The target is a C_GCAxxG_C_C family protein from a Candidatus Fermentithermobacillaceae bacterium.

Target sequence: MTAMDNTDPIDDLLARAHEIRGKGFNCAETVLWALGEYWNMGVQVSYGTGLGGGVARLGETCGALTGAILALGARVGRTDPGDNEKKVLCYRLGQGVAREFREAMGTTQCKDIIGLVPAGEGIQARWTQAYRTGGCGKAIEVAIRAGIRAAGE

Starting minibinder: QNYFAQQKTTEGLARAAFEFLKEEGLLKPEDVQDAVEFLGFAGILKDEEENEFRDRLREFVANQ

This is the structural model for those sequences.
Amino acid sequence: MTAMDNTDPIDDLLARAHEIRGKGFNCAETVLWALGEYWNMGVQVSYGTGLGGGVARLGETCGALTGAILALGARVGRTDPGDNEKKVLCYRLGQGVAREFREAMGTTQCKDIIGLVPAGEGIQARWTQAYRTGGCGKAIEVAIRAGIRAAGE
Amino acid sequence: QNYFAQQKTTEGLARAAFEFLKEEGLLKPEDVQDAVEFLGFAGILKDEEENEFRDRLREFVANQ
């Protein structure tokens, strides 16, 4: 008989991220906000607005993933176009985040994660299936954890 | 048949979404925003009605 208390310090962050999501932020804004909180940096969540709905509602790359990559850029990105070291670092960390995200979610595409098919029958059934497999909530958590892990700490 | 598209008012759409979320057990605050994004992407929820829809759905979820 064992009871295990979850003392993972990220669990509080994830709960706060879900609260912010519930206030109306999209996935990109939510993840960007959460990683900004975790790294104690001032991010502008408005930079994530257009990435919602899989790049401006196109159902493409998930906003949780792109939000995490934006947050990595805010943390370790370059401000000088000649700083190739920081560019390469951001590419490497971003690739790691995207790989971890795809492994956990099975896809990087918003439309696949939430079951949004732009046309036709089955939209409600796909919505139900996406929620049963974890959907946007899981994507947000995976992206936040992947971002933290990618940053080396 | 798209039950959500048949709703004539924003409140009616919010009730339909609430009943769907309730039947599926998806009554967390983030599920409200997911419903907004799903119905908006599907073209059923108009952008200008989004705030009213979210507020009404949030109220229904909170009062269950």
């Amino acid at each position: 008989m064992t009871a295990m208390d979850n003392t993972d310090p990220i669990d509080d962050l994830l709960a706060r991220a879900h609260e912010i999501r519930g206030k109306g932020f999209n996935c990109a804004e939510t993840v960007l906000w959460a990683l900004g909180e975790y790294w104690n940096m001032g991010v502008q969540v408005s930079y994530g607005t257009g990435l919602g709905g899989g790049v401006a509602r196109l159902g493409e790359t998930c906003g949780a993933l792109t939000g995490a990559i934006l947050a990595l850029g805010a943390r370790v990105g370059r401000t000088d176009p000649g700083d190739n070291e920081k560019k390469v670092l951001c590419y490497r960390l971003g690739q790691g985040v995207a790989r971890e995200f795809r492994e956990a979610m099975g896809t990087t595409q918003c439309k696949d994660i939430i079951g949004l098919v732009p046309a036709g029958e089955g939209i409600q059934a796909r919505w139900t299936q996406a929620y049963r497999t974890g959907g946007c909530g899981k994507a947000i958590e995976v992206a936040i954890r992947a971002g933290i892990r990618a940053a080396g700490e | 048949q798209n039950y959500f598209a048949q709703q004539k008012t924003t409140e009616g759409l919010a009730r339909a979404a609430f009943e769907f979320l309730k039947e599926e057990g998806l009554l967390k605050p983030e599920d409200v925003q997911d419903a907004v994004e799903f119905l908006g992407f599907a073209g059923i929820l108009k952008d200008e009605e989004e705030n009213e829809f979210r507020d009404r759905l949030r109220e229904f979820v909170a009062n269950q």

None of these binders was made or tested; all structures and binding effects are computed.

## Design 1

Binder Ala35, in helix 2, rests against target Trp127. What does adding a hydroxyl with p.Ala35Ser do?

Prediction: A large loss, with no reliable placement of the binder. A polar group is probably costly to bury against the indole. The starting design stays.

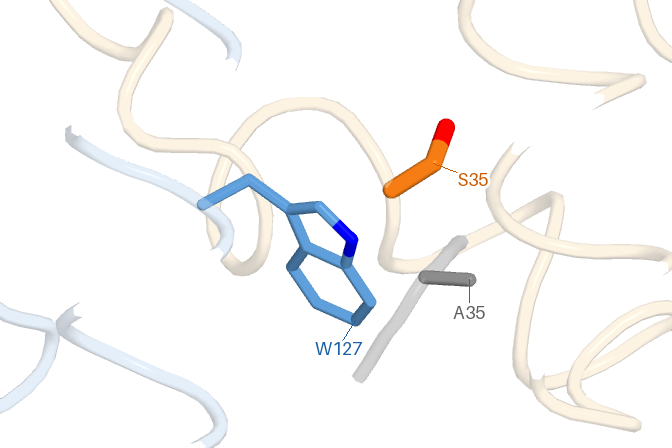
The p.Ala35Ser site beside Trp127, with the old side chain gray, the new one orange and the target blue. Only one of the repeated predictions is pictured each time, with dashes for its possible hydrogen bonds; a bond that most other predictions lack is treated as absent in the text.

## Design 2

Binder Tyr3 has no lasting contact, while Phe38 in helix 2 meets target Ile123 and Trp127. How do p.Tyr3Ala and p.Phe38Tyr fare?

Prediction: The pair is computed to be favorable and is kept. Ala3 grazes target Gln124. Tyr38 adds target Ile114 and Leu116 and hydrogen-bonds to the Gly115 backbone. That wider reach may explain the gain, though neither substitution is isolated.

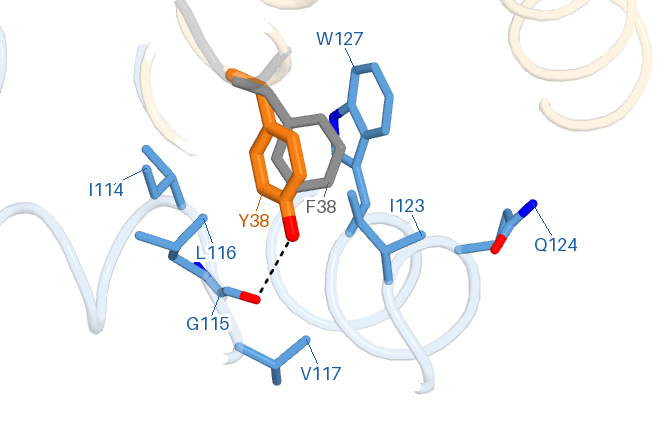
The p.Phe38Tyr site with target Ile114, Gly115, Leu116 and Trp127.

## Design 3

Binder Leu39 lies against target Trp127. Does its isomer, introduced by p.Leu39Ile, behave differently?

Prediction: The substitution is predicted to destabilize the complex greatly and is dropped. No dependable binding mode emerges. Branching nearer the backbone may suit neither helix 2 nor the fit against the indole.

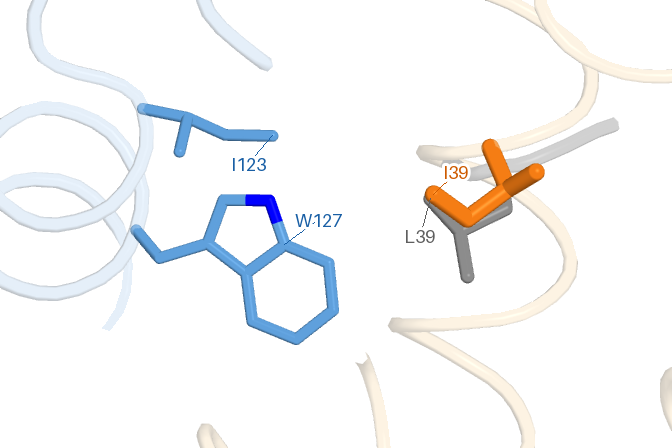
The p.Leu39Ile site with target Ile123 and Trp127.

## Design 4

Binder Asn2 contacts target Gly120 and Ile123; Gln33 touches target Arg21 and hydrogen-bonds to the Gly24 backbone. What follows from p.Asn2Asp with p.Gln33Asn?

Prediction: The pair is predicted to be neutral and is not kept. Asp2 bonds to the target backbone at Ile123, and Asn33 at Arg21 and Phe25, but binder Glu37 loses its salt bridge to target Arg21. These changes plausibly cancel.

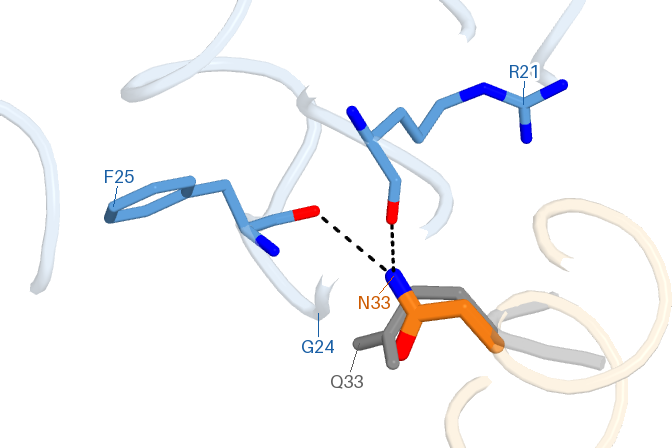
The p.Gln33Asn site with target Arg21, Gly24 and Phe25.

## Design 5

Binder loop residue Leu26 touches target Tyr131, and Tyr38 reaches from target Ile114 to Trp127. What happens with p.Leu26Phe and p.Tyr38Phe?

Prediction: A predicted loss, so neither is retained. Phe26 still meets target Tyr131, but Phe38 holds only target Ile123 and Trp127. Its smaller footprint is a likely contributor.

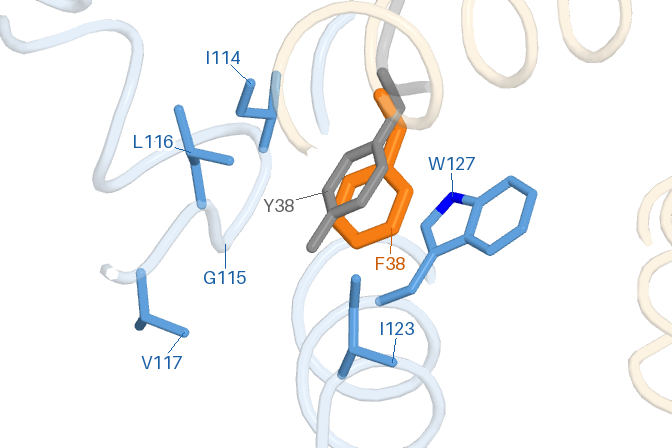
The p.Tyr38Phe site with target Ile114, Gly115, Ile123 and Trp127.

## Design 6

Binder Tyr38 offers both an aromatic ring and a hydrogen bond to target Gly115. What if p.Tyr38Leu replaces it?

Prediction: Computed binding is essentially unchanged, and Tyr38 stays. Leu38 lacks the hydrogen bond but contacts target Ile114, Ile123 and Trp127. Reaching Ile114, which tyrosine and leucine do and phenylalanine does not, may matter more than that bond.

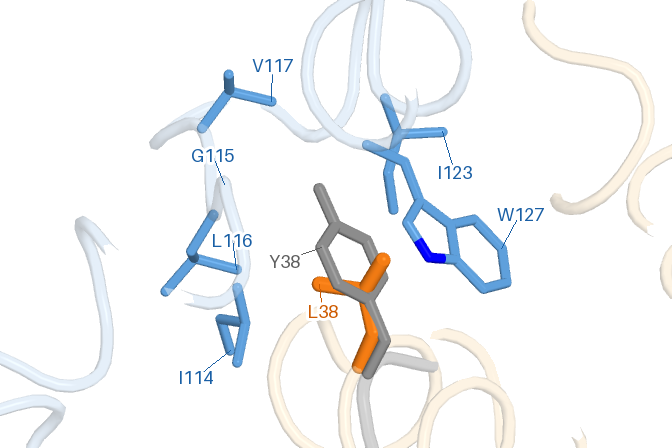
The p.Tyr38Leu site with target Ile114, Ile123 and Trp127.

## Design 7

Binder Phe20, in helix 1, covers target Gln124 and Trp127. Binder Phe41, in helix 2, nestles among target Gly53, Arg57, Leu58, Gly59, Ile114 and Leu116. What do p.Phe20Leu and p.Phe41Leu do?

Prediction: They are predicted to weaken binding sharply and are discarded. The binder has no convincing placement. Leucines may underfill the space the rings occupy, though either substitution could be responsible.

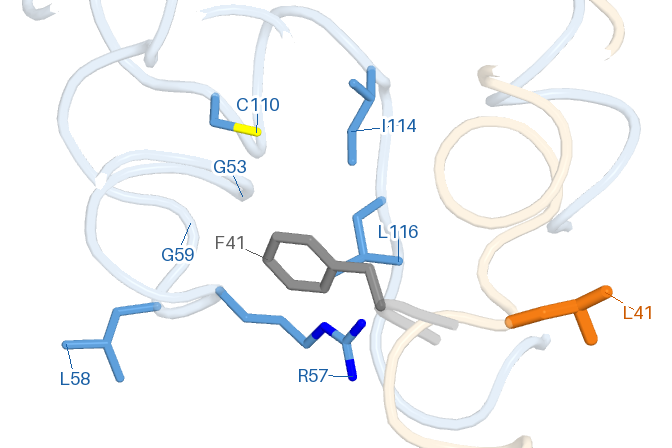
The p.Phe41Leu variant overlaid on the earlier pose, with target Arg57, Leu58, Ile114 and Leu116.

## Design 8

Binder Gln33 bonds to the backbone of target Gly24, and Ala35 adjoins target Trp127. How do the bulkier p.Gln33Tyr and p.Ala35Val compare?

Prediction: The combination is computed to be unfavorable and is set aside. Val35 keeps its contact, while Tyr33 lies on target Arg21 and Gly22 without a hydrogen bond. Binder Glu37 and Tyr38 also lose polar interactions, suggesting that the bulk displaces helix 2.

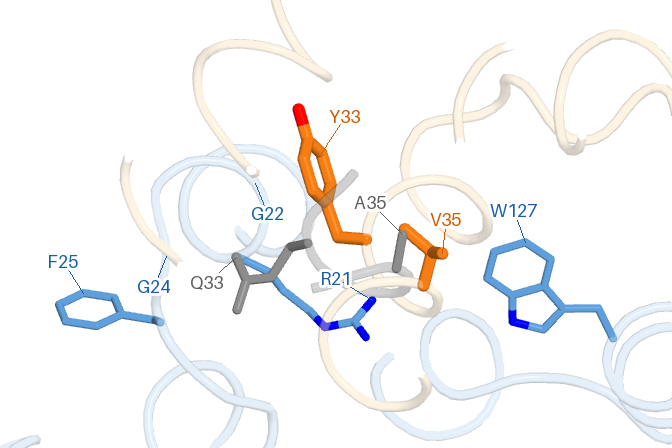
The p.Gln33Tyr and p.Ala35Val sites with target Arg21, Gly22, Gly24 and Trp127.

## Design 9

Binder Asp47, in helix 3, forms a salt bridge with target Arg57. What is the effect of p.Asp47Val?

Prediction: It is predicted to be deleterious, so Asp47 stays. Val47 only brushes the arginine, which pairs with binder Glu50 instead, and binder Gln33 and Glu37 lose polar contacts. The replacement bridge apparently does not compensate.

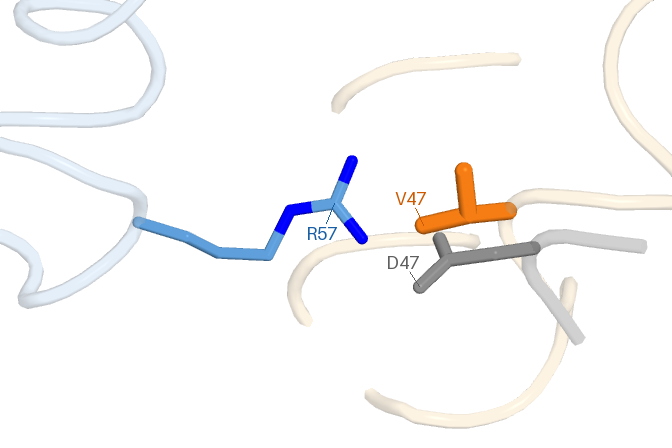
The p.Asp47Val site with target Arg57.

## Design 10

Binder Gln33 sits against target Arg21 and Gly24, while loop residue Lys46 has no regular partner. What comes of p.Gln33Thr and p.Lys46Pro?

Prediction: A predicted gain makes this the best design so far. Thr33 keeps both neighbors and shifts its hydrogen bond to the backbone of target Arg21. Pro46 makes no persistent contact but may stiffen the loop. Either could contribute.

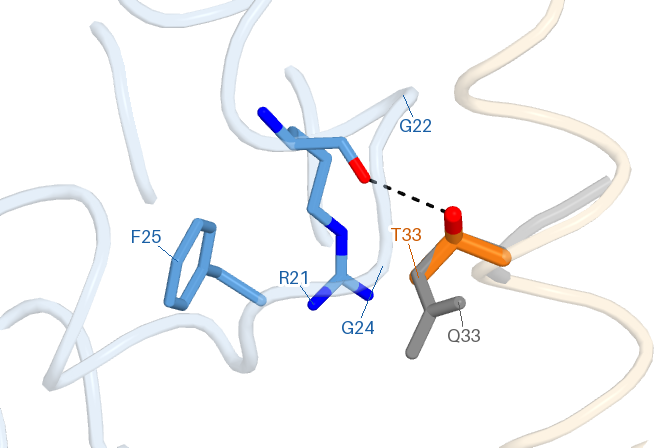
The p.Gln33Thr site with target Arg21 and Gly24.

## Design 11

Binder Phe20 leans on target Gln124 and Trp127, and Ala42 shares a backbone hydrogen bond with target Ala119. How does the complex respond to p.Phe20Thr and p.Ala42Ser?

Prediction: The pair is computed to be highly unfavorable and is dropped. No trustworthy complex forms in the model. Lost aromatic packing is a plausible cause, and both new residues also favor helices less.

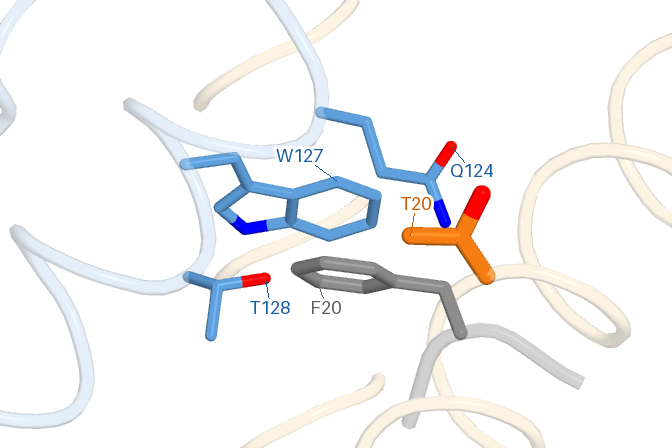
The p.Phe20Thr site with target Gln124, Trp127 and Thr128.

## Design 12

Binder loop residue Phe4 contacts target Ile123, Gln124 and Trp127; Glu37 pairs with target Arg21. What do p.Phe4Trp and p.Glu37Met bring?

Prediction: A large predicted loss, and neither is kept. Trp4 has the same partners, but Met37 trades the salt bridge for contact with target Cys136, and binder Tyr38 leaves target Gly115. The missing charge or the larger ring could be responsible.

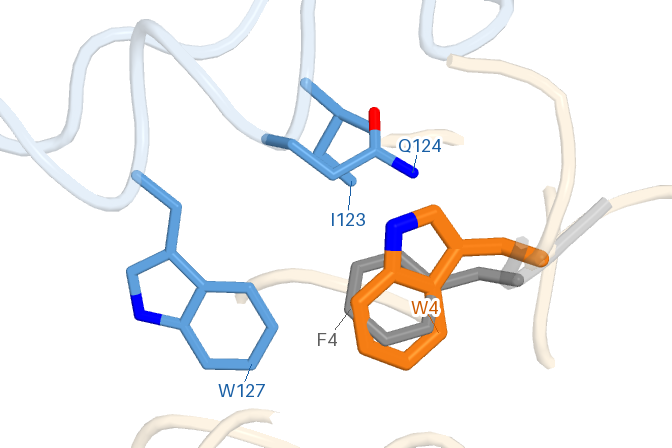
The p.Phe4Trp site with target Ile123, Gln124 and Trp127.

## Design 13

Binder Ala3 skims target Gln124, beside Phe4 on target Ile123, Gln124 and Trp127. What about p.Ala3Gly with p.Phe4Tyr?

Prediction: Together they are predicted to destabilize the complex severely and are rejected. Gly3 has no stable contact, Tyr4 misses target Ile123, and binder Tyr38 loses target Gly115. A floppier, more polar segment may seat poorly here.

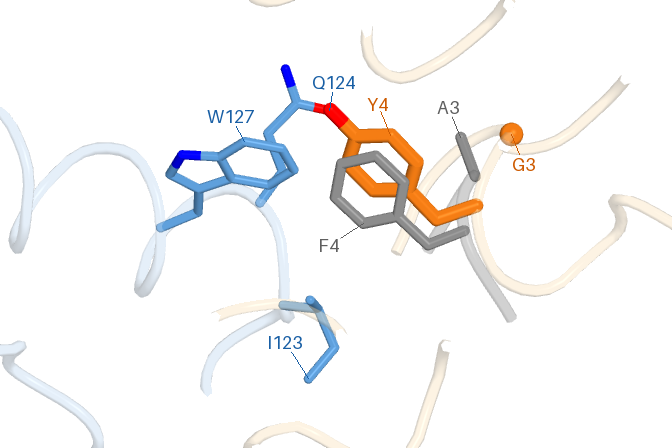
The p.Ala3Gly and p.Phe4Tyr sites with target Ile123, Gln124 and Trp127.

## Design 14

Binder Thr33 and Tyr38 bond to the target backbone at Arg21 and Gly115, respectively. What if p.Thr33Gln and p.Tyr38Phe restore the starting residues?

Prediction: This is predicted to be strongly deleterious, so Thr33 and Tyr38 remain. Gln33 bonds to target Gly24 again, while Phe38 gives up target Ile114, Gly115 and Leu116. Binder Phe4 and Leu39 also shed contacts, suggesting looser packing overall.

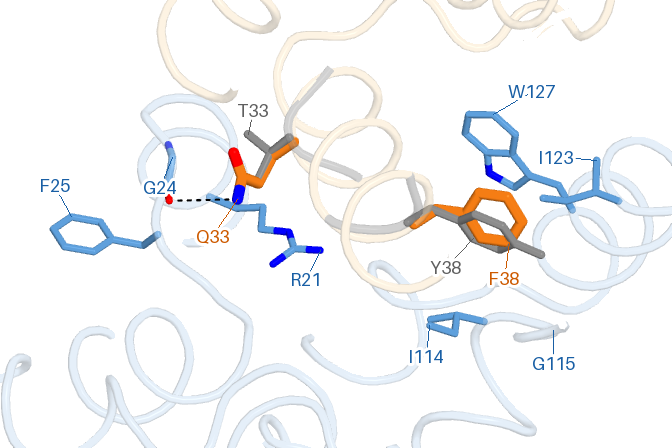
The p.Thr33Gln and p.Tyr38Phe sites with target Arg21, Gly24, Ile114 and Trp127.

## Design 15

Binder Leu26 now makes only glancing contact with target Tyr131. What does p.Leu26Trp do?

Prediction: It is predicted to strengthen binding and is carried forward. Trp26 lies against both target Thr128 and Tyr131. The broad indole probably covers surface that leucine, and the earlier phenylalanine, leave open.

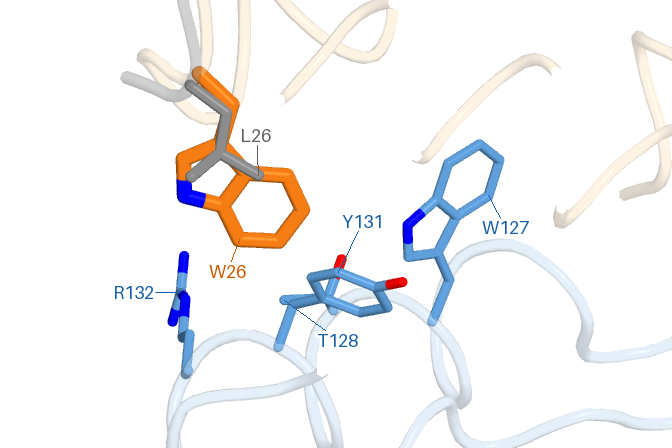
The p.Leu26Trp site with target Thr128 and Tyr131.

## Design 16

Binder Ala35 abuts target Trp127, and Arg58 in helix 3 hydrogen-bonds to the target backbone at Gly22 and Lys23. How do p.Ala35Leu and p.Arg58Thr fare?

Prediction: The pair is computed to be unfavorable and is not adopted. Thr58 loses both bonds. Leu35 touches target Trp127, but binder Phe4 and Leu39 no longer do. Crowding and the shorter reach of threonine may both matter.

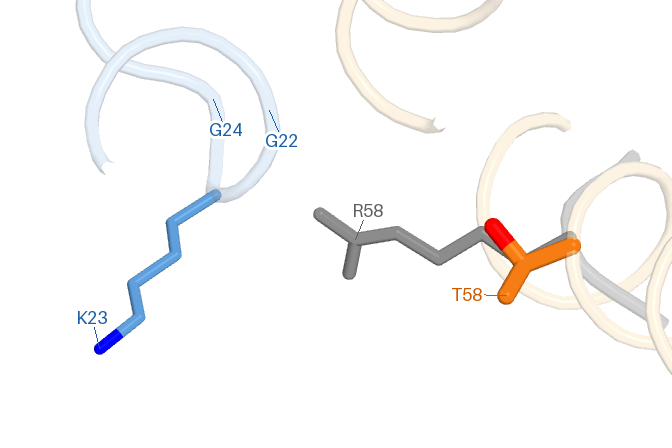
The p.Arg58Thr site with target Gly22, Lys23 and Gly24.

## Design 17

Binder Gly40, in helix 2, scarcely reaches target Arg57, and Glu49, in helix 3, has no consistent contact. What results from p.Gly40Val and p.Glu49Asp?

Prediction: They are predicted to be beneficial, and both are kept. Their own contacts are unchanged and do not explain the gain. Elsewhere, binder Ala42 gains a backbone hydrogen bond with target Ala119, while binder Glu30 leaves target His18.

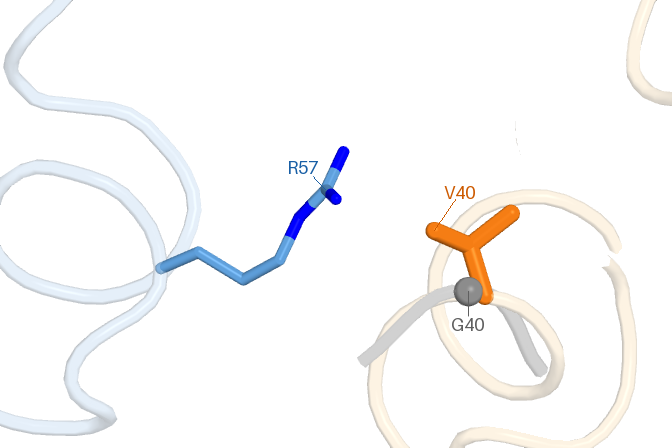
The p.Gly40Val site with target Arg57.

## Design 18

Binder Phe20 still meets target Gln124 and Trp127, and Glu37 pairs with target Arg21. What happens with p.Phe20Leu and p.Glu37Gln?

Prediction: A large predicted loss rules the pair out. Leu20 keeps both partners, whereas Gln37 only grazes target Arg21 and nearby residues. Losing the salt bridge is a likely cause, although both earlier designs replacing Phe20 also fare very poorly.

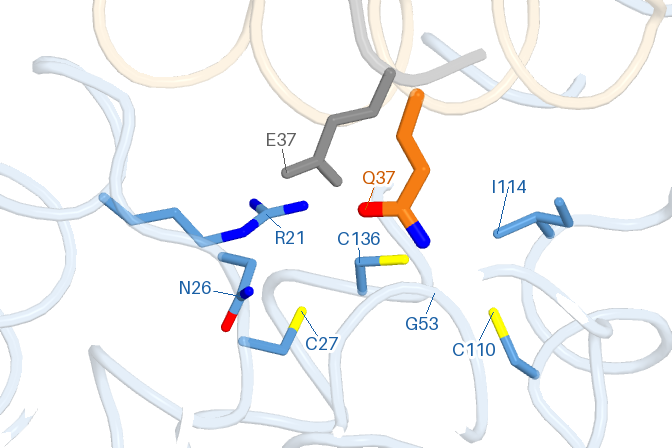
The p.Glu37Gln site with target Arg21, Asn26, Cys110 and Cys136.

## What the target wants

The best design overall is design 17: QNAFAQQKTTEGLARAAFEFLKEEGWLKPEDVTDAVEYLVFAGILPDEDENEFRDRLREFVANQ

It carries p.Tyr3Ala, p.Leu26Trp, p.Gln33Thr, p.Phe38Tyr, p.Gly40Val, p.Lys46Pro and p.Glu49Asp, for a large predicted gain over the start.

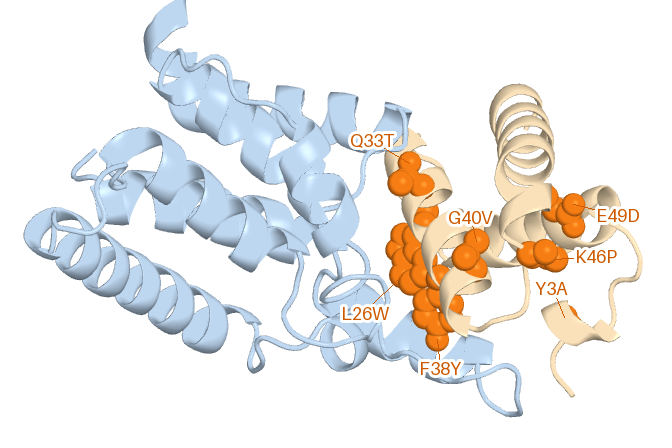
The final complex, with the target pale blue, the binder pale orange and substituted side chains as orange spheres.

The predictions favor closely fitted nonpolar side chains around target Trp127: binder Phe4, Phe20, a small Ala35 and Leu39. They also favor a large Trp26 over target Thr128 and Tyr131, tyrosine or leucine at binder position 38 reaching target Ile114, and binder Phe41 beside target Leu58 and Leu116.

Among polar contacts, they favor acidic binder residues at 37 and 47, facing target Arg21 and Arg57, with binder Thr33 and Arg58 bonding to the target backbone from Arg21 to Lys23. Many of these preferences rest on paired substitutions and remain tentative.

On the binder, the predictions argue most directly against serine at 35, isoleucine at 39 and valine at 47. The paired designs also discourage bulk at 35, phenylalanine at 38, an uncharged residue at 37, and replacing the phenylalanines at 4, 20 and 41.